# Fitting a minibinder to a bacterial aspartic protease

How do you hold on to a surface that is already comfortable in water? Our site, on a bacterial clan AA aspartic protease, is a short, acidic helix flanked by strands and loops. A binder must compensate the polar groups it covers while finding nonpolar surface to pack against.

Here is the target, possibly one domain of the protein: MGLIYADLELFNSDDLALQRRGYLQSDQVRHITIKALVDSGAYMLAINEDIATQLDLPKLDEQLAEMADGRRIKLDIVGPVDVRFANRATTVRAMVLPGNTEPLLGVIPLEDMDVVINPRQQTLVVNPQTPYIPKKPLK

And here is our starting minibinder, 89 residues long: ELKIKSIVLNIKSKTKMVTYDDGKSETGEAEDIKLEYDKKKKTVKVTLSDGSKVEIKINKNAKPTSKGNIKAARVREYTSGIRVLIILK

Predicted structure:
Amino acid sequence: MGLIYADLELFNSDDLALQRRGYLQSDQVRHITIKALVDSGAYMLAINEDIATQLDLPKLDEQLAEMADGRRIKLDIVGPVDVRFANRATTVRAMVLPGNTEPLLGVIPLEDMDVVINPRQQTLVVNPQTPYIPKKPLK
Amino acid sequence: ELKIKSIVLNIKSKTKMVTYDDGKSETGEAEDIKLEYDKKKKTVKVTLSDGSKVEIKINKNAKPTSKGNIKAARVREYTSGIRVLIILK
């Protein structure tokens, strides 16, 4: 099984809220298109410092993370971020990875958007059983 | 033709991420941009290749200090270093 990437549109959710209320035009909404690694071992959307800076996302919290070498570092939690993939969308918080680390698309946004891996093509696709409306389990 | 909407600068690595009106981005070296960081004053000066300038304080928004193509700027401090956001007109 190879690495699977997804093209995502990320939006500053506060800008979208202001746009809906008539305070911003659509071209004023800060957004970026990124390529993220689909990572079912990750929980959150993880972005890097450049992306967080471009979107001008507010810091909401901090989280301790354990690096591969066992070292613990504090990572910023930013957001909210609107994530769009194909006809799906979700609003989440994001962890800010240091440097220019590749972004990760974790389980929380994956499940909320009801997207699955096509094992034959090794691509992320909208759940083919529910192509128009996401199915969200109530647990 | 797509215009450059913004530039994110990494002071430590001297690289830039350029983002266009459609949200697409590309990264490269920031050789064409002059960056001056005053650690004591917590200020960054940026001069773009077209002569546009801004001076800004850490975690502040700023207007350009001279005539130029800069609409707004912001400096963000992270654990790994400092990033500068430049928004163009």

Every structure and every effect on binding here comes from computation, and none from measurement. A script chooses the edits, always in the binder, and each candidate is compared with the baseline, the best design so far.

At the outset, binder Val8 and Met17 lie against the target's helix, while Gly23 pairs with a neighbouring strand. Further along the binder, Arg74, Arg76 and Arg83 meet acidic side chains, and Tyr78 and Ser80 sit by the target's Glu49.

## The strand edge and the pocket beside the helix

We begin with Gly23Asn/Ser66Val, and predicted affinity rises. Asn23 keeps glycine's backbone pairing with the target's Thr33, and its side chain now packs against and hydrogen-bonds to the target's His31. Position 66 has no lasting target contact, so asparagine is the likelier cause, though it is not tested alone. Both edits enter the baseline.

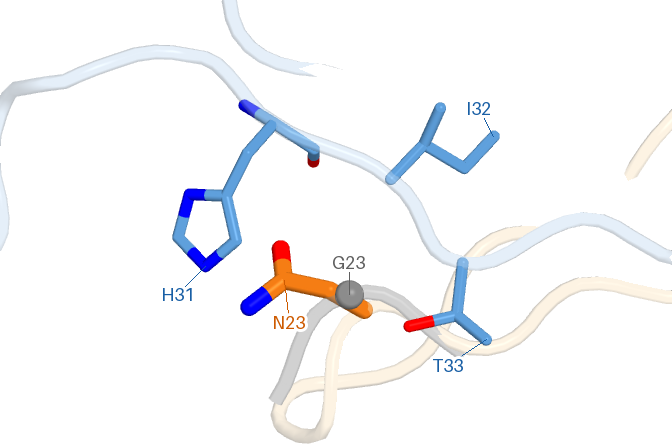
Gly23Asn beside the target's His31, Ile32 and Thr33, with the old side chain gray, the new one orange and target residues blue. These views use one predicted model apiece and draw its polar contacts as dashes; the description keeps to bonds found in a majority of the models.

With Tyr78Phe, predicted binding is stronger. The ring still rests on the target's Glu49, Ala52 and Val96, but the hydrogen bonds to Thr53 go with the hydroxyl. Burying a hydroxyl means stripping away its water, and perhaps these bonds do not repay that cost. We keep Phe78.

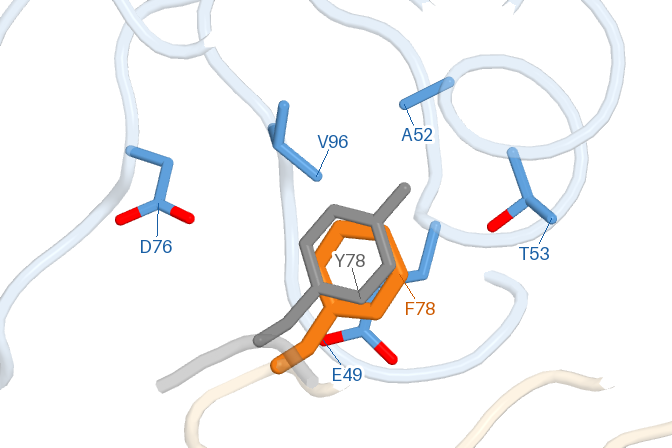
Tyr78Phe among the target's Glu49, Ala52, Thr53 and Val96.

Thr19Ala/Phe78Lys is predicted to be very harmful, and the model cannot place the binder reliably. Thr19 only grazes the target's Ile32 and Gln54 in the baseline. I suspect the exchange of a well-packed ring for a flexible, charged chain, but the edits come together. The baseline stands.

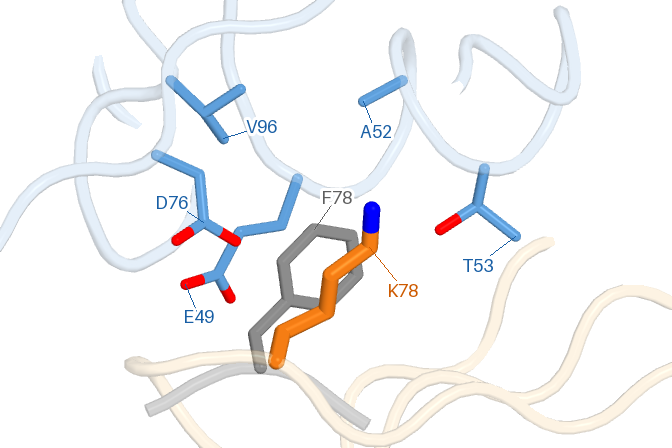
Phe78Lys overlaid on the baseline pose, near the target's Glu49, Ala52 and Val96.

Ile58Val/Asn59Gly/Phe78Trp/Ile86Val is predicted to bind better. Tryptophan keeps phenylalanine's contacts, reaches the target's Val78, and hydrogen-bonds to its Thr53. The backbone of binder Ser80 also gains a bond to the target's Glu49. The larger ring is a plausible explanation, since the other edited positions make no consistent target contact, but they may act indirectly. All four edits carry forward.

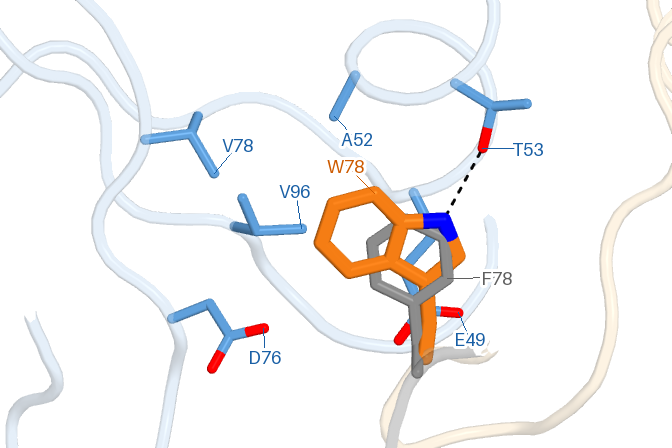
Phe78Trp with the target's Glu49, Ala52, Thr53, Val78 and Val96.

## Along the helix and its flanking loops

For Val8Leu/Met17Ile/Asn23Ile/Leu85Val, predicted affinity falls sharply, and no dependable complex emerges. In the baseline, Val8 covers the target's Asp50, Thr53 and Gln54, and Met17 reaches in to Ile32 and Ile51. Leu85 only brushes the helix. The new residues are all hydrophobic, but their shapes differ, and Ile23 cannot make asparagine's side-chain hydrogen bond. We cannot divide the blame, and we keep none of them.

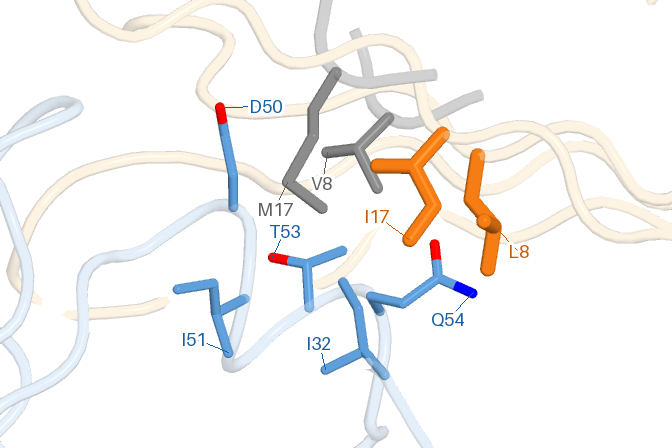
Met17Ile and Val8Leu overlaid on the baseline pose, by the target's Ile32, Asp50, Ile51 and Gln54.

Next is Arg74Ser/Trp78Arg, where predicted binding is weaker. Ser74 gives up the salt bridge to the target's Asp56, although binder Arg76 forms one instead. Arg78 hydrogen-bonds to the target's Ala52 and Thr53 but loses the packing on its Val78 and Val96. Polar bonds seem a poor exchange for that nonpolar cover, and the baseline stays.

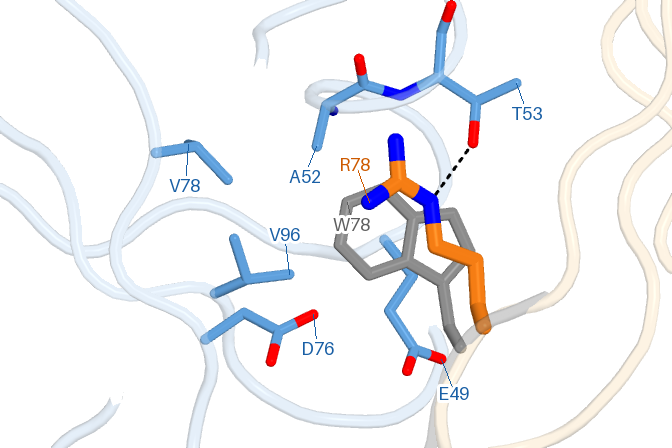
Trp78Arg facing the target's Ala52, Thr53, Val78 and Val96.

Arg76Gly/Ser80Asp is predicted to bind far worse, with no trustworthy docking arrangement. Glycine has no side chain to replace arginine's hydrogen bond to the backbone of the target's Leu57. Ser80 bonds to the target's Glu49 and Gly99, so aspartate there would put one negative charge beside another. Either change could be responsible, and both are dropped.

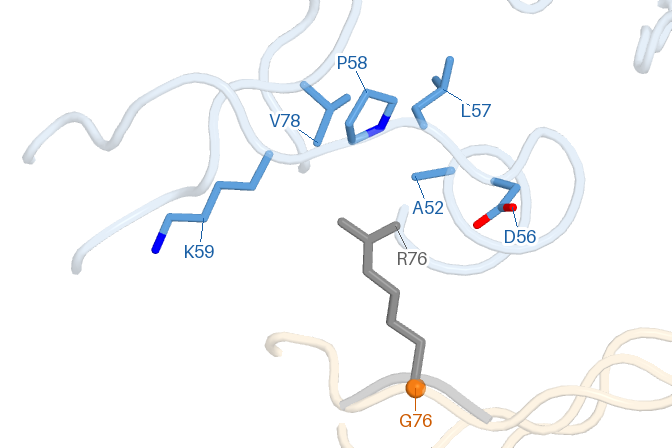
Arg76Gly overlaid on the baseline pose, near the target's Asp56, Leu57 and Pro58.

With Asp22Met/Asn23Phe/Arg76Tyr/Leu85Ala, predicted affinity falls steeply, and the binder's position is again uncertain. The side chains that bond to the target's His31 and Leu57 both become bulky rings, while positions 22 and 85 start with only glancing contacts. Lost polar pairing is a reasonable guess, and we set this candidate aside.

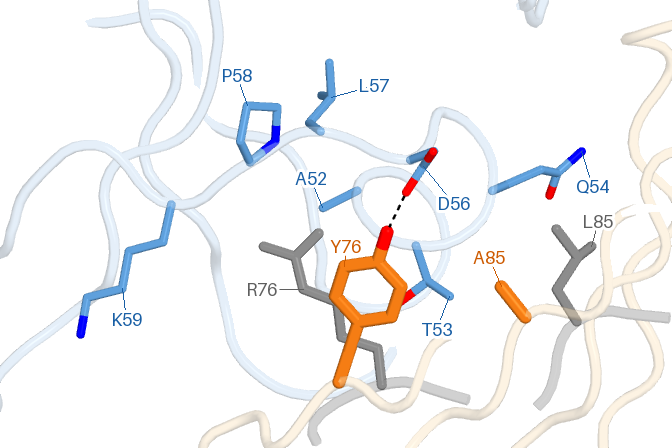
Arg76Tyr and Leu85Ala near the target's Thr53, Gln54, Asp56 and Leu57.

Met17Asn/Ser80Ile is predicted to be very harmful. The shorter, polar Asn17 packs only on the target's Asp50, leaving Ile32, Ile51 and Gln54. Ile80 leans on the target's Glu49 and Pro98 but makes none of serine's hydrogen bonds. New polar contacts elsewhere apparently cannot compensate, so the baseline holds.

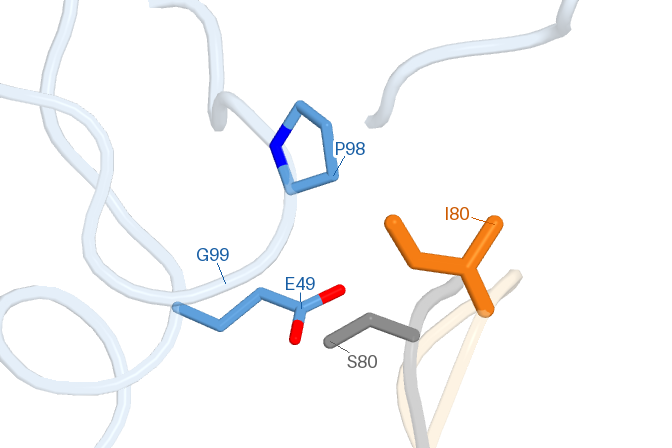
Ser80Ile beside the target's Glu49, Pro98 and Gly99.

Lys24Gln/Arg76His/Trp78Ser/Leu85Gln gives much weaker predicted binding. Gln24 still packs on the target's Thr33, and Gln85 adds a hydrogen bond to its Gln54. But His76 loses the bond to the target's Leu57, and little Ser78 abandons nearly all of tryptophan's packing. Those losses probably dominate, and nothing is retained.

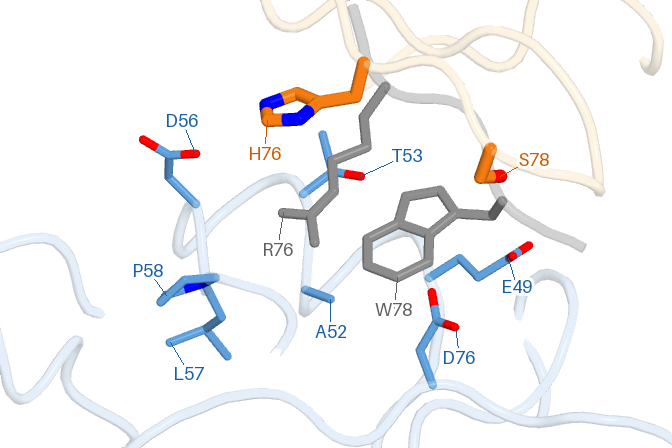
Trp78Ser and Arg76His near the target's Glu49, Ala52, Thr53 and Leu57.

Arg74Asn, on its own, is predicted to be harmless. Arginine bonds to the target's Asp56 and the backbone of Thr53, but also sits near the positive charge of its Arg30. Asparagine barely reaches Asp56, and binder Arg76 takes over the salt bridge. That backup, with relief from repulsion, may balance the loss. Without a gain, we keep Arg74.

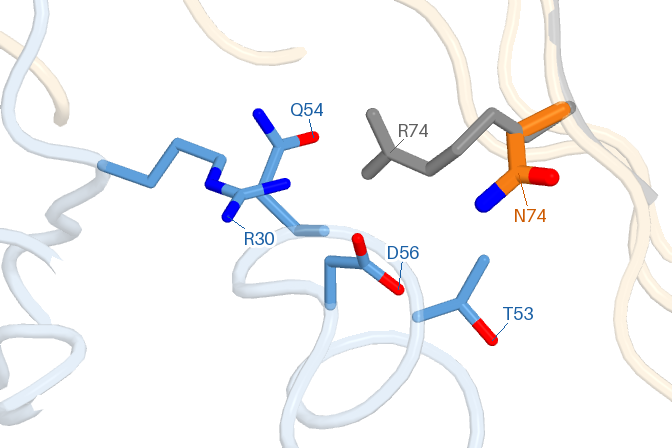
Arg74Asn with the target's Arg30, Thr53, Gln54 and Asp56.

For Gly81Lys, predicted affinity falls a long way. Glycine makes no persistent target contact, and lysine only skims the target's Glu49 and Pro98, so contacts explain little. Glycine allows backbone angles that other residues resist, and the turn carrying binder Ser80 may need them. Gly81 stays.

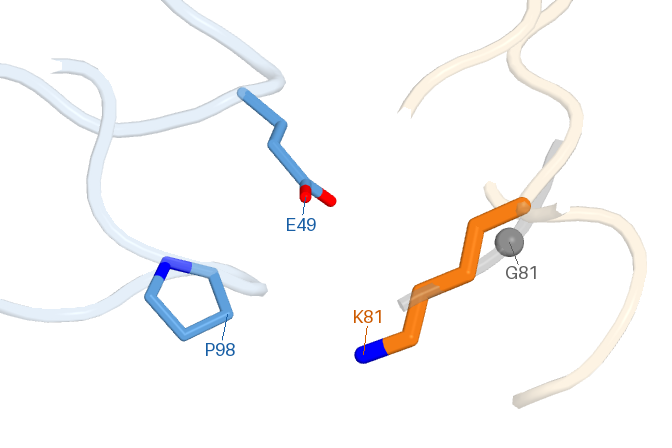
Gly81Lys near the target's Glu49 and Pro98.

Met17Phe is predicted to bind much worse, and the model finds no convincing fit. Methionine's slim, flexible chain lies against the target's Ile32, Asp50, Ile51 and Gln54. A rigid ring presumably cannot follow that contour, however hydrophobic it is. We keep methionine.

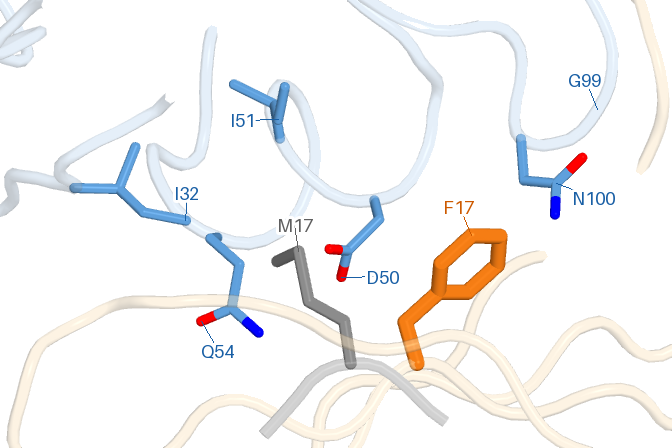
Met17Phe by the target's Ile32, Asp50, Ile51 and Gln54.

With Ser80Val, predicted binding is weaker. Valine packs on the target's Pro98, but the hydrogen bonds to Glu49 and Gly99 disappear, and binder Arg74 also loses its bonds to the target's Thr53 and Asp56. A purely nonpolar side chain seems ill suited to this polar corner, so serine remains.

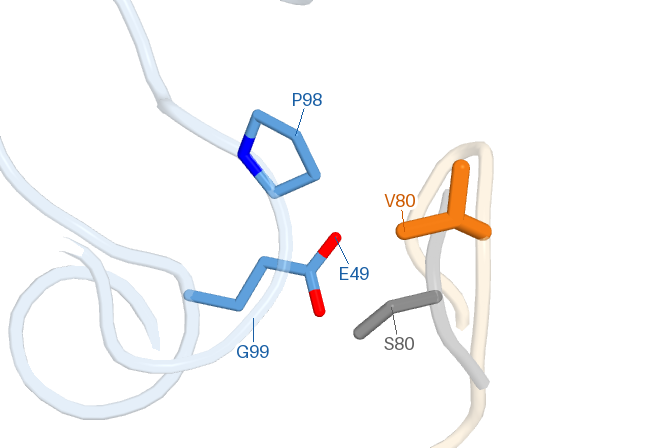
Ser80Val with the target's Glu49, Pro98 and Gly99.

Arg76Leu is predicted to be severely harmful, leaving the binding geometry unresolved. Leucine cannot donate arginine's hydrogen bond to the backbone of the target's Leu57, nor offer a positive charge near Asp56. Because this edit comes alone, it suggests that losing Arg76 also contributes in the earlier combinations. The baseline is unchanged.

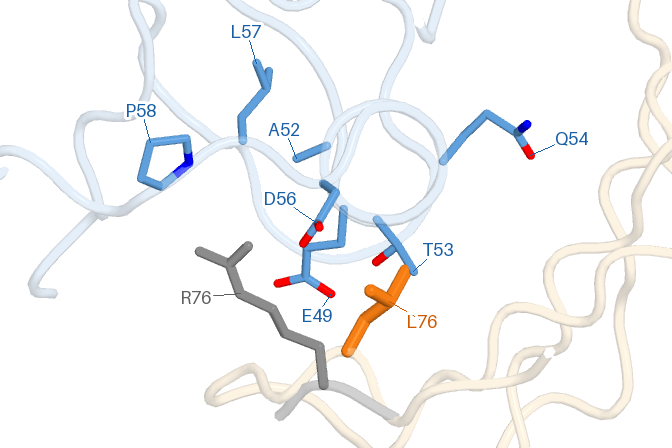
Arg76Leu overlaid on the baseline pose, near the target's Asp56, Leu57 and Pro58.

## The rim and the helix face

With Asp22Ser, predicted affinity falls markedly. This loop aspartate hardly meets the target's Thr33, and serine has no stable contact, so the local change does not explain the result. Farther away, binder Ser6 loses its bond to the target's Gln54, and Val8 comes off Asp50 and Thr53. Asp22 may help position the binder's sheet, and we keep it.

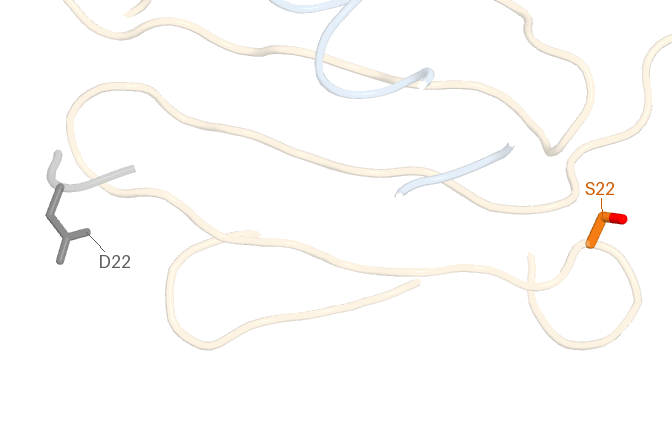
Asp22Ser with the old binder overlaid on the new pose, and no target residue close enough to draw.

Ser80His/Leu85Gln leaves predicted binding about the same. Histidine trades serine's bonds for packing on the target's Ile73 and Pro98 and a hydrogen bond to the backbone of the target's Lys74. Gln85 bonds to the target's Gln54, while binder Trp78 slips off Val96. Gains and losses appear to cancel, so a different polar arrangement is possible, but the baseline stays.

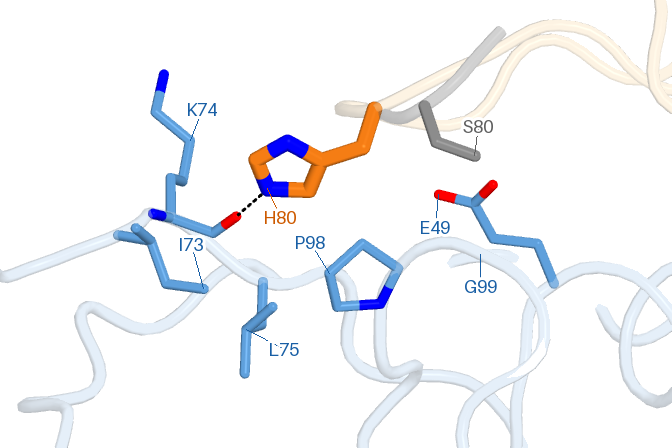
Ser80His among the target's Glu49, Ile73, Lys74 and Pro98.

Val8Phe/Thr19Asn is predicted to bind far worse, with no credible placement on the target. Valine sits directly against the target's Asp50, Thr53 and Gln54, whereas Thr19 is peripheral. A ring at position 8 could push the surfaces apart, though that edit is not isolated. Neither is kept.

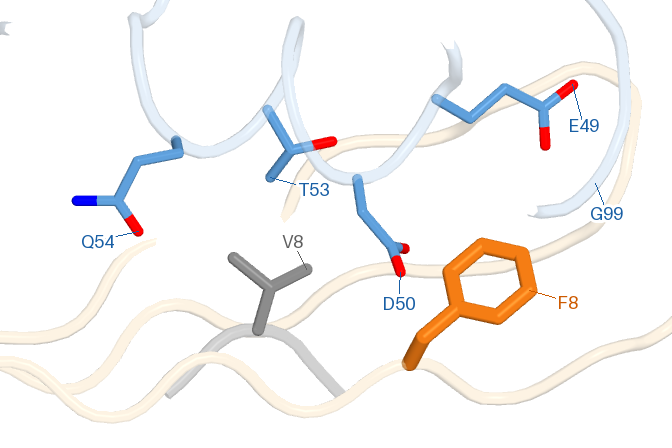
Val8Phe overlaid on the baseline pose, against the target's Asp50, Thr53 and Gln54.

For Asp22Gln/Asn23Pro, predicted binding is much weaker, and the model settles on no reliable complex. Proline lacks the backbone NH used in strand pairing, which threatens the link to the target's Thr33, and it cannot reproduce asparagine's bond to His31. But position 22 is sensitive by itself, so either edit could matter. Both are discarded.

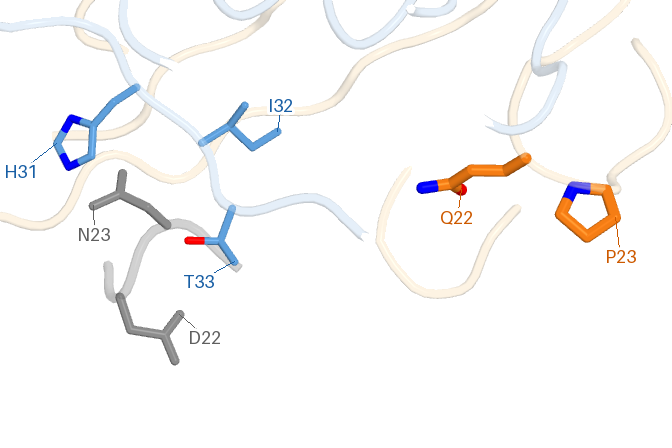
Asn23Pro and Asp22Gln overlaid on the baseline pose, beside the target's His31, Ile32 and Thr33.

## What this surface asks of a binder

The best design is the fourth candidate, carrying Gly23Asn/Ile58Val/Asn59Gly/Ser66Val/Tyr78Trp/Ile86Val relative to the start. It is predicted to bind far better than the starting design, with a confidently modelled interface.

Its sequence is: ELKIKSIVLNIKSKTKMVTYDDNKSETGEAEDIKLEYDKKKKTVKVTLSDGSKVEIKVGKNAKPTVKGNIKAARVREWTSGIRVLVILK

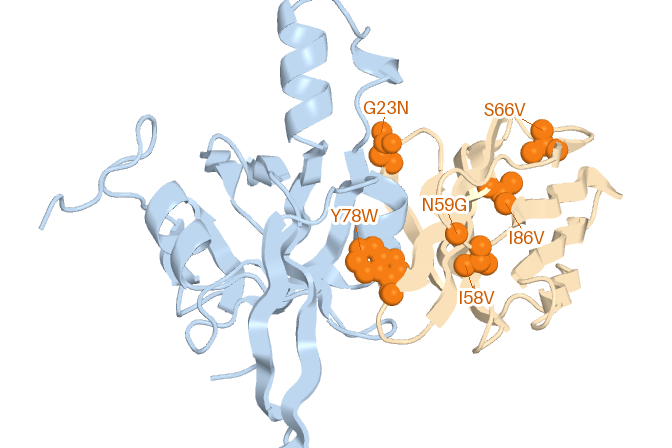
The final complex, with the target pale blue, the binder pale orange and side chains that differ from the start as orange spheres.

The predictions favor an aromatic ring at binder position 78, with tryptophan in the best design covering the target's Ala52, Val78 and Val96. Along the helix, they favor flexible Met17 and compact Val8, where shape seems to matter as much as hydrophobicity.

Around that packing, they favor well-placed polar groups: Asn23 at the target's His31 and Thr33, Arg76 at the backbone of Leu57, and Ser80 at Glu49 and Gly99, although histidine is tolerated there alongside Gln85. Binder Ser6 bonds to the target's Gln54 and Arg83 forms salt bridges with Glu49 and Asp50, but neither is tested by an edit. Binder Arg74, despite its salt bridge, can give way to asparagine.

The predictions argue against small or charged residues at binder position 78, rings at 8 or 17, and aliphatic side chains at 76 or 80, though some of that evidence comes from combined edits. They also favor leaving Asp22 and Gly81 alone, even though these binder residues make little or no contact with the target.